Q: What are the target and the starting design, and how do they sit together?

A: The target is an HTH tetR-type domain-containing protein from Nocardiaceae, possibly just one domain of it.

Target sequence: MSSPRLDETGRTYRGAGPRQRQEERRARLVDAAVEVFGTSGYRSATVEKICATAGLTKRYFYESFDDSEALLLAAYASVTDRLRDSVLRGAGDGGADLDARVRGALTAFFRSVADDPRIPRIAFQEVLGVGPEVDAAYRRVTRSFVDAVLVVIGPAVDRAAFPEFHLRTLATGLVGAVLMIAQQWVLSENRQPIETVIASAHTILSAVLGELDPT

Starting design, a 90-residue minibinder: SKEEAEKELKEAKEKFFKLKEIAKSGGISDNLPEMKAFNKRLIDAAKELLVSVDDDEAELFKEAEELHDELRKLKSVFNFIEAVIKAASN

Predicted starting complex, target first:
Amino acid sequence: MSSPRLDETGRTYRGAGPRQRQEERRARLVDAAVEVFGTSGYRSATVEKICATAGLTKRYFYESFDDSEALLLAAYASVTDRLRDSVLRGAGDGGADLDARVRGALTAFFRSVADDPRIPRIAFQEVLGVGPEVDAAYRRVTRSFVDAVLVVIGPAVDRAAFPEFHLRTLATGLVGAVLMIAQQWVLSENRQPIETVIASAHTILSAVLGELDPT
Amino acid sequence: SKEEAEKELKEAKEKFFKLKEIAKSGGISDNLPEMKAFNKRLIDAAKELLVSVDDDEAELFKEAEELHDELRKLKSVFNFIEAVIKAASN
């Protein structure tokens, strides 16, 4: 039996406050959703299964989410935010060298997809055909990855020489090419070595980027 | 309390029935903003019940969950009608 602990100011210390505990329960539900949606799929998921996986009763589900679709949106955001952040960190490790930035970004992306099969299942498959709010989220996530590409290539591009619309269209094409390669690789159960798919994606990106910095 | 939650659930069910009857009678497009606002208030009330009702009160929780589900279905109907009106305006 444990007693409340006082801090050095004499205040009662019982751990996290009510809002922080609600945020922690929400995070547990999102993690459980990533597990359930990423392994068994969204269509078969129930509030009961998600709560059991999170170790929470159903009232705590409704504390944070109106329904399974709202939770799907949160799980999708969680997965794609982590993926985008990994891509940007991988690019950042390349420093000032565009080729190193591109390789770092691609390596982080494909390694994330390979290391956690829940990521591609949620990010590429489970959000399709759910409804208009999920479709809108898909478009926002796509735009955020286009923005990430523009961040990766930005130091190497003379923006005065290339209109923003043109750069954005090219970045959209690069996202599309990488996504298609990743989807086909996942469907083949990662049959090709990761280094081969990275090299193939890098070849495509380098050809396009060569046109932006032809020195 | 259980008595308070049962009263609030009963009141929310009565208001939902009224909202549904108005929706069935036609005129959703004339009253859509007001109906959406009213539906949103009922969803929030049902959600508060779901958060506050003890798990030991399984039947009360089930009734609140069923009401919440029905209110969300009606929200989807209103959202669809709004999209149709917006498309027709463009």

All structures and binding effects here are computed, not measured. The starting design, our current lead, has no reliably predicted position on the target.

Q: Does changing the binder's leucine 50 to phenylalanine give better affinity than the current lead has?

A: No, predicted affinity is poorer. This puts a larger, aromatic side chain in the binder's second helix. Neither version docks convincingly, so no contacts explain the decline.

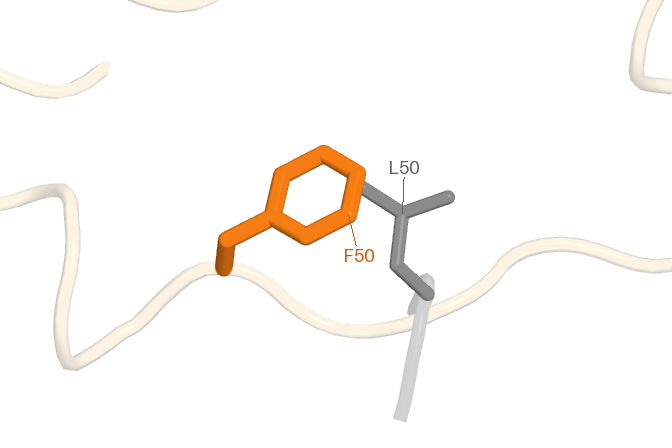
Leucine 50 to phenylalanine, with the old side chain gray, the new one orange and no target residue (blue in these close-ups) near enough to draw. Dashes in these pictures mark polar contacts in a single prediction; the text follows the consensus of the predictions, so the two can differ.

Q: Would leucine 50 to aspartate, together with arginine 72 to isoleucine, be worth keeping?

A: No, modelled binding declines. The binder gains a negative charge in its second helix and loses a positive one in its third. Its placement stays uncertain, and neither replacement can be blamed individually.

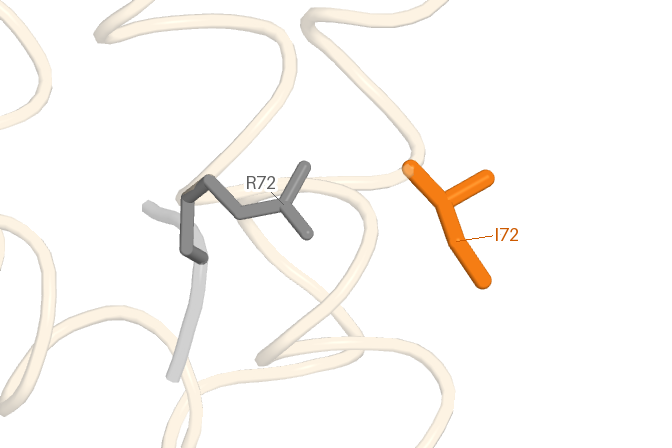
Arginine 72 to isoleucine, with no target residue close enough to show.

Q: Do phenylalanine 61 to tyrosine and arginine 72 to alanine improve complementarity with the target?

A: No, predicted binding worsens. Both lie in the binder's third helix, where one adds a hydroxyl and the other removes a long, charged side chain. There is still no dependable interface to interpret.

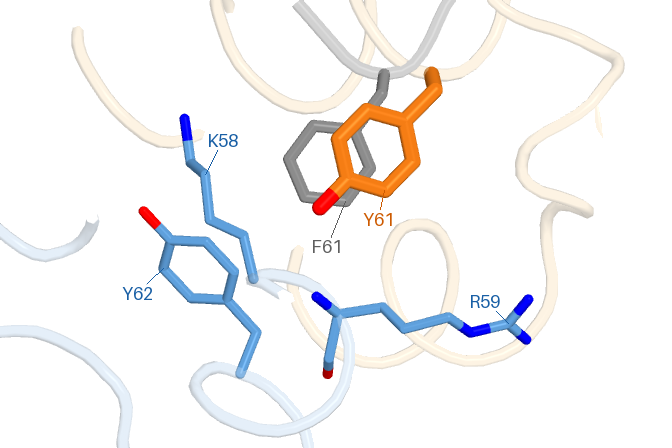
Phenylalanine 61 to tyrosine, shown with the target's Lys58, Arg59 and Tyr62.

Q: Tell me whether leucine 50 to isoleucine leaves binding better or worse.

A: Worse, by prediction. Isoleucine is just as large and greasy, but branches nearer the backbone, which helices tolerate less well. That may matter, though the binder's position remains too uncertain to say.

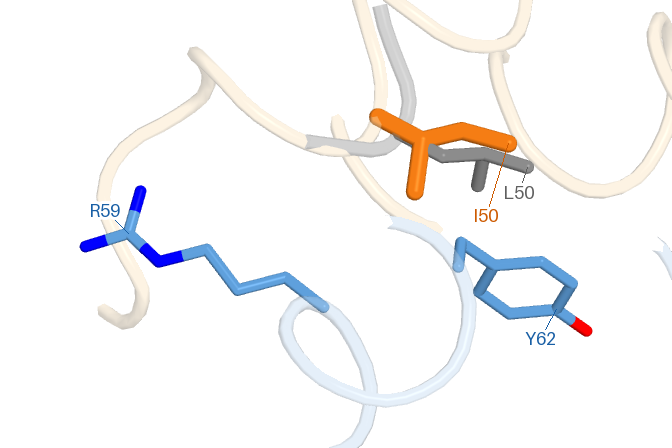
Leucine 50 to isoleucine, shown with the target's Arg59 and Tyr62.

Q: Can I order glutamate 65 to isoleucine without worrying about losing binding?

A: No, binding is expected to drop. A charged side chain in the binder's third helix becomes hydrophobic, and the design still finds no clear seat. The starting design remains the current lead.

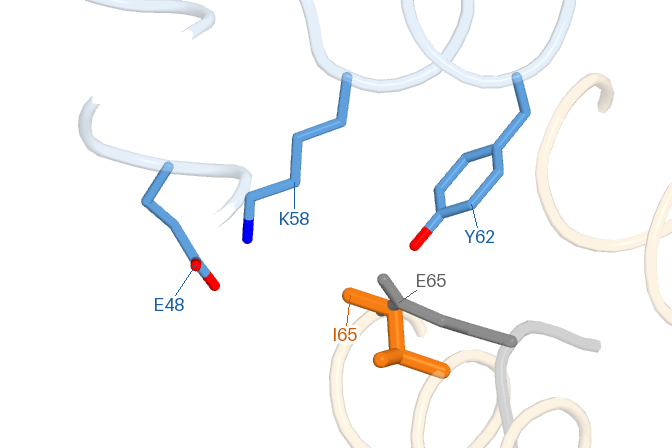
Glutamate 65 to isoleucine, shown with the target's Glu48, Lys58 and Tyr62.

Q: If the current lead acquires arginine 72 to methionine, which direction does binding move?

A: Upward, the prediction says. The binder now takes a well-defined position, with Met72 in its third helix resting against Asp66 in a target loop. That contact alone hardly explains the gain, since arginine would ordinarily suit an aspartate. Perhaps a flexible, unbranched, neutral chain fits best here. Isoleucine and alanine also removed the charge, but came with other replacements, so they make poor comparisons. This design becomes the current lead.

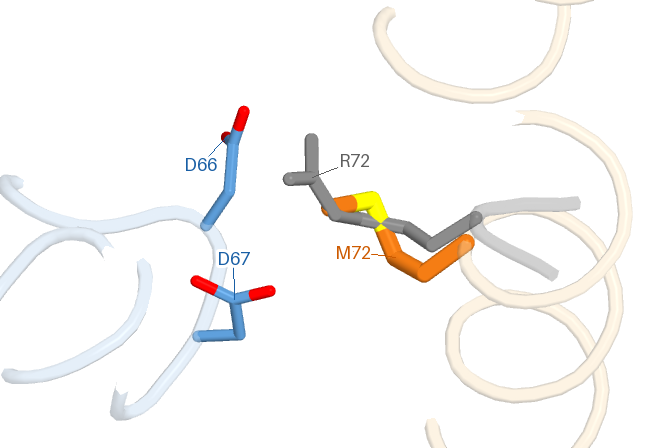
Arginine 72 to methionine, shown with the target's Asp66 and Asp67.

Q: Does phenylalanine 61 to proline give better affinity?

A: No, predicted affinity is far poorer. In the current lead, the binder's Phe61 lies against Lys58, Arg59 and Tyr62 on a target helix. With proline, the defined docking is lost. Proline removes the broad ring and cannot donate a backbone hydrogen bond within the helix, so both packing and helix shape probably suffer.

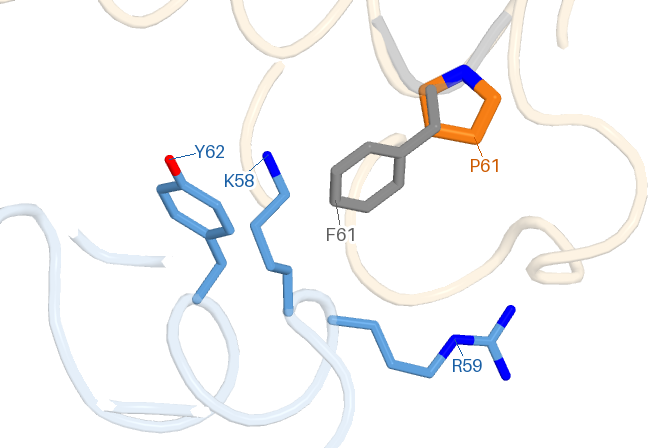
Phenylalanine 61 to proline, overlaid on the earlier pose beside the target's Lys58, Arg59 and Tyr62.

Q: Would aspartate 54 to glycine be worth keeping?

A: Yes, modelled binding improves. Position 54, in the loop between the binder's second and third helices, only grazes the target's Arg59 before and after, but its neighbors rearrange. The binder's Val51 gains a backbone hydrogen bond to Arg59 while Val53 loses one. The binder's Asp55 gives up its salt bridge with Arg59 and settles against the target's Thr57. Glycine's backbone freedom plausibly lets the loop turn more comfortably. It joins Met72 in the current lead.

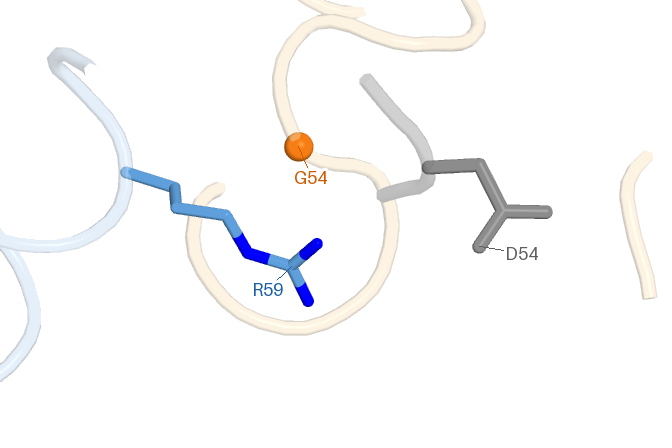
Aspartate 54 to glycine, shown with the target's Arg59.

Q: Does glycine 54 to glutamate improve complementarity?

A: No, predicted binding worsens. Glutamate, too, merely brushes the target's Arg59, forming no salt bridge. The binder's Val53 regains its backbone hydrogen bond to Arg59, but Asp55 leaves the target's Thr57. Both acidic residues trail glycine, which suggests that loop shape matters more here than a negative charge near arginine.

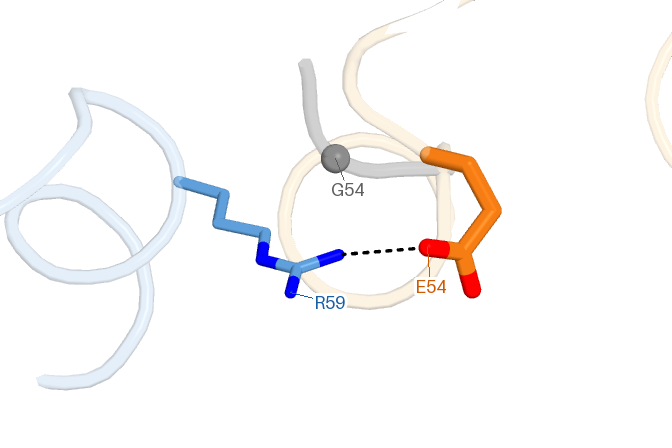
Glycine 54 to glutamate, shown with the target's Arg59.

Q: Tell me whether glutamate 65 to proline, with histidine 68 to phenylalanine, leaves binding better or worse.

A: Far worse, by prediction. The binder's Glu65 makes a salt bridge with the target's Lys58 and both hydrogen-bonds to and presses against Tyr62, although it sits near the target's like-charged Glu48. The binder's His68 also leans on Tyr62. After the replacements, no trustworthy placement remains. Proline in mid-helix is a likely culprit, but phenylalanine's share cannot be separated out.

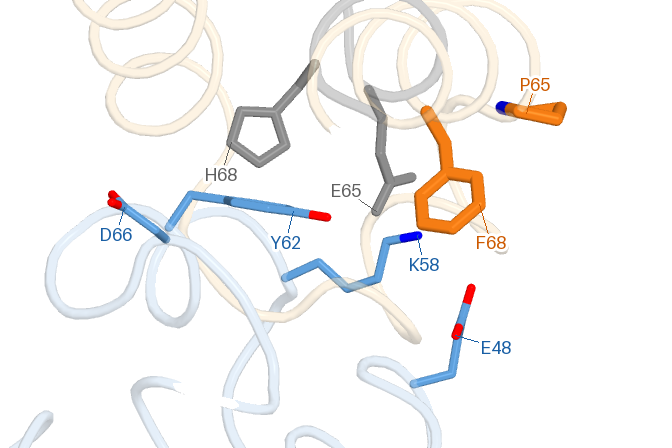
Glutamate 65 to proline and histidine 68 to phenylalanine, overlaid on the earlier pose beside the target's Glu48, Lys58, Tyr62 and Asp66.

Q: Can I order proline 33 to alanine without worrying about losing binding?

A: Yes, predicted binding holds about steady. Position 33, in the binder's second helix, makes no lasting contact with the target as either residue, which probably explains the indifference. The current lead keeps its proline.

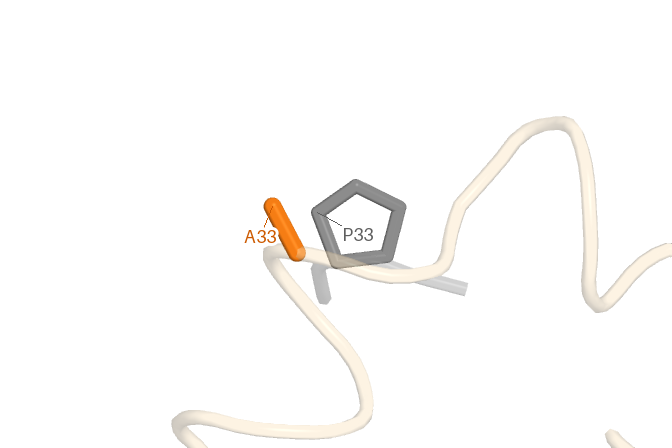
Proline 33 to alanine, with no target residue close enough to show.

Q: If the current lead acquires leucine 50 to aspartate and glycine 54 to alanine, which way does binding move?

A: Sharply downward, in the prediction. The binder's Leu50 nestles against the target's Tyr62, and Gly54 skims Arg59, whereas the new design has no clear binding position. Aspartate is a poor substitute for a hydrophobic chain against a ring, and alanine may restrict the loop. Either or both could be responsible.

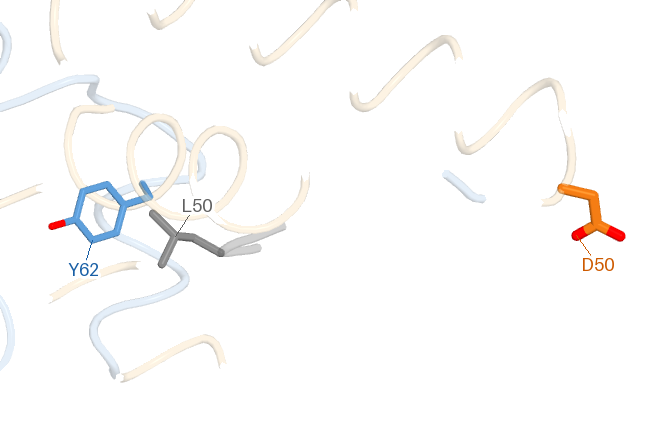
Leucine 50 to aspartate, overlaid on the earlier pose beside the target's Tyr62.

Q: Does lysine 47 to alanine give better affinity?

A: No, predicted affinity is far poorer. Lys47, in the binder's second helix, lies along the target's Asp66 and forms a salt bridge with it. Alanine has neither the reach nor the charge, and the binder no longer docks reliably. As the only replacement, it points to Lys47 as an anchor.

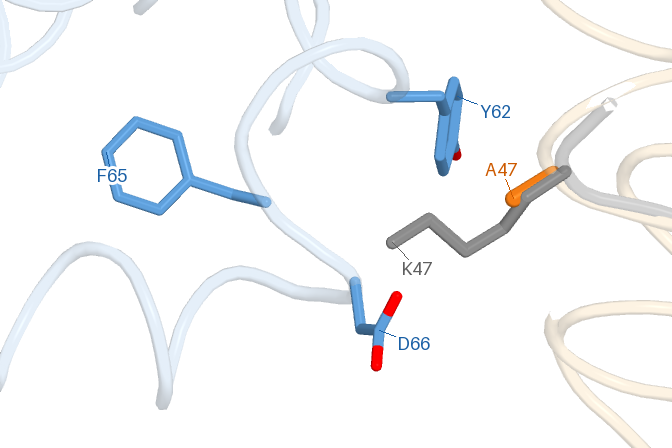
Lysine 47 to alanine, overlaid on the earlier pose beside the target's Tyr62, Phe65 and Asp66.

Q: Would phenylalanine 61 to threonine, together with glutamate 65 to proline, be worth keeping?

A: No, modelled binding declines steeply, and the binder's placement becomes uncertain. Threonine is too small to cover the target's Lys58, Arg59 and Tyr62 as Phe61 does. Proline cannot reproduce Glu65's polar bonds to Lys58 and Tyr62, and may bend the helix. Both plausibly hurt, in unknown proportions.

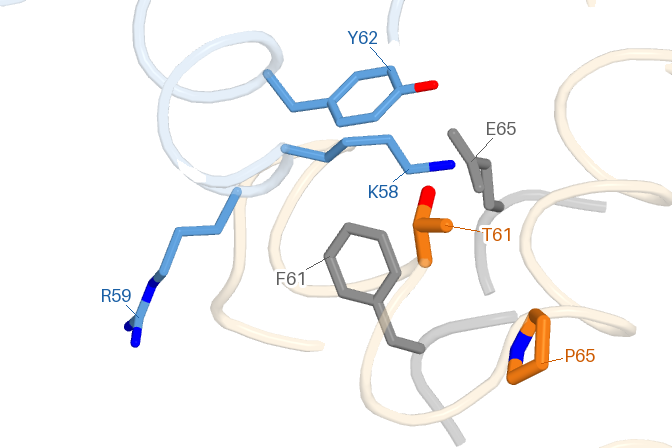
Phenylalanine 61 to threonine and glutamate 65 to proline, overlaid on the earlier pose beside the target's Lys58, Arg59 and Tyr62.

Q: Do histidine 68 to leucine and serine 76 to lysine improve complementarity?

A: Yes, predicted binding improves. Both sit in the binder's third helix. Leu68 rests on the target's Tyr62 as histidine did, now with a wholly hydrophobic surface. Ser76 had no steady partner, whereas the longer, positive Lys76 forms a salt bridge with the target's Glu69. The binder's Met72 loses a contact with the target's Asp67. Either replacement could supply the gain, and both enter the current lead.

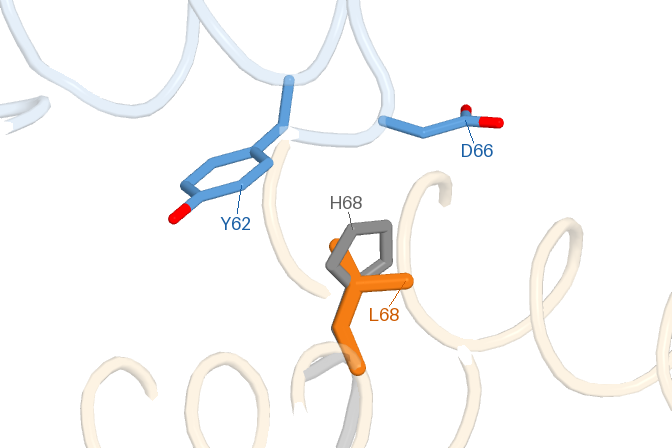
Histidine 68 to leucine, shown with the target's Tyr62 and Asp66.

Q: Which design is best overall?

A: That one, which carries Gly54, Leu68, Met72 and Lys76. It is predicted to bind far better than the start, with a confidently modelled interface.

Final sequence: SKEEAEKELKEAKEKFFKLKEIAKSGGISDNLPEMKAFNKRLIDAAKELLVSVGDDEAELFKEAEELLDELMKLKKVFNFIEAVIKAASN

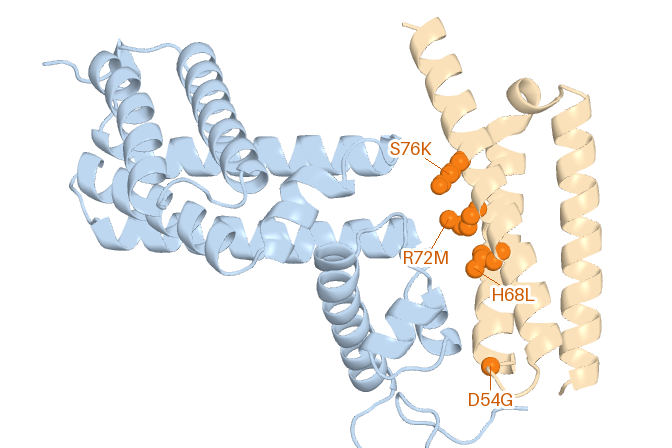
The final complex, with the target pale blue, the binder pale orange and the side chains that differ from the start as orange spheres.

Q: What does this target want from a binder?

A: The predictions favor hydrophobic side chains around the target's Tyr62, supplied by the binder's Leu50, Phe61 and Leu68, with Phe61 also covering Lys58 and Arg59. Complementary charges flank that patch: binder Lys47 pairs with target Asp66, binder Glu65 with target Lys58, and binder Lys76 with target Glu69. Methionine is favored at binder position 72, against Asp66, and binder Asn79 adds a hydrogen bond to target Glu133.

They also favor glycine at binder position 54, beside the stretch from Val51 to Val53 that makes backbone hydrogen bonds with the target's Arg59. They argue against shortening the binder's Lys47, placing acidic residues at 54 or putting proline at 61. Proline at 65 and aspartate at 50 also look unfavorable, though each appears only alongside other replacements.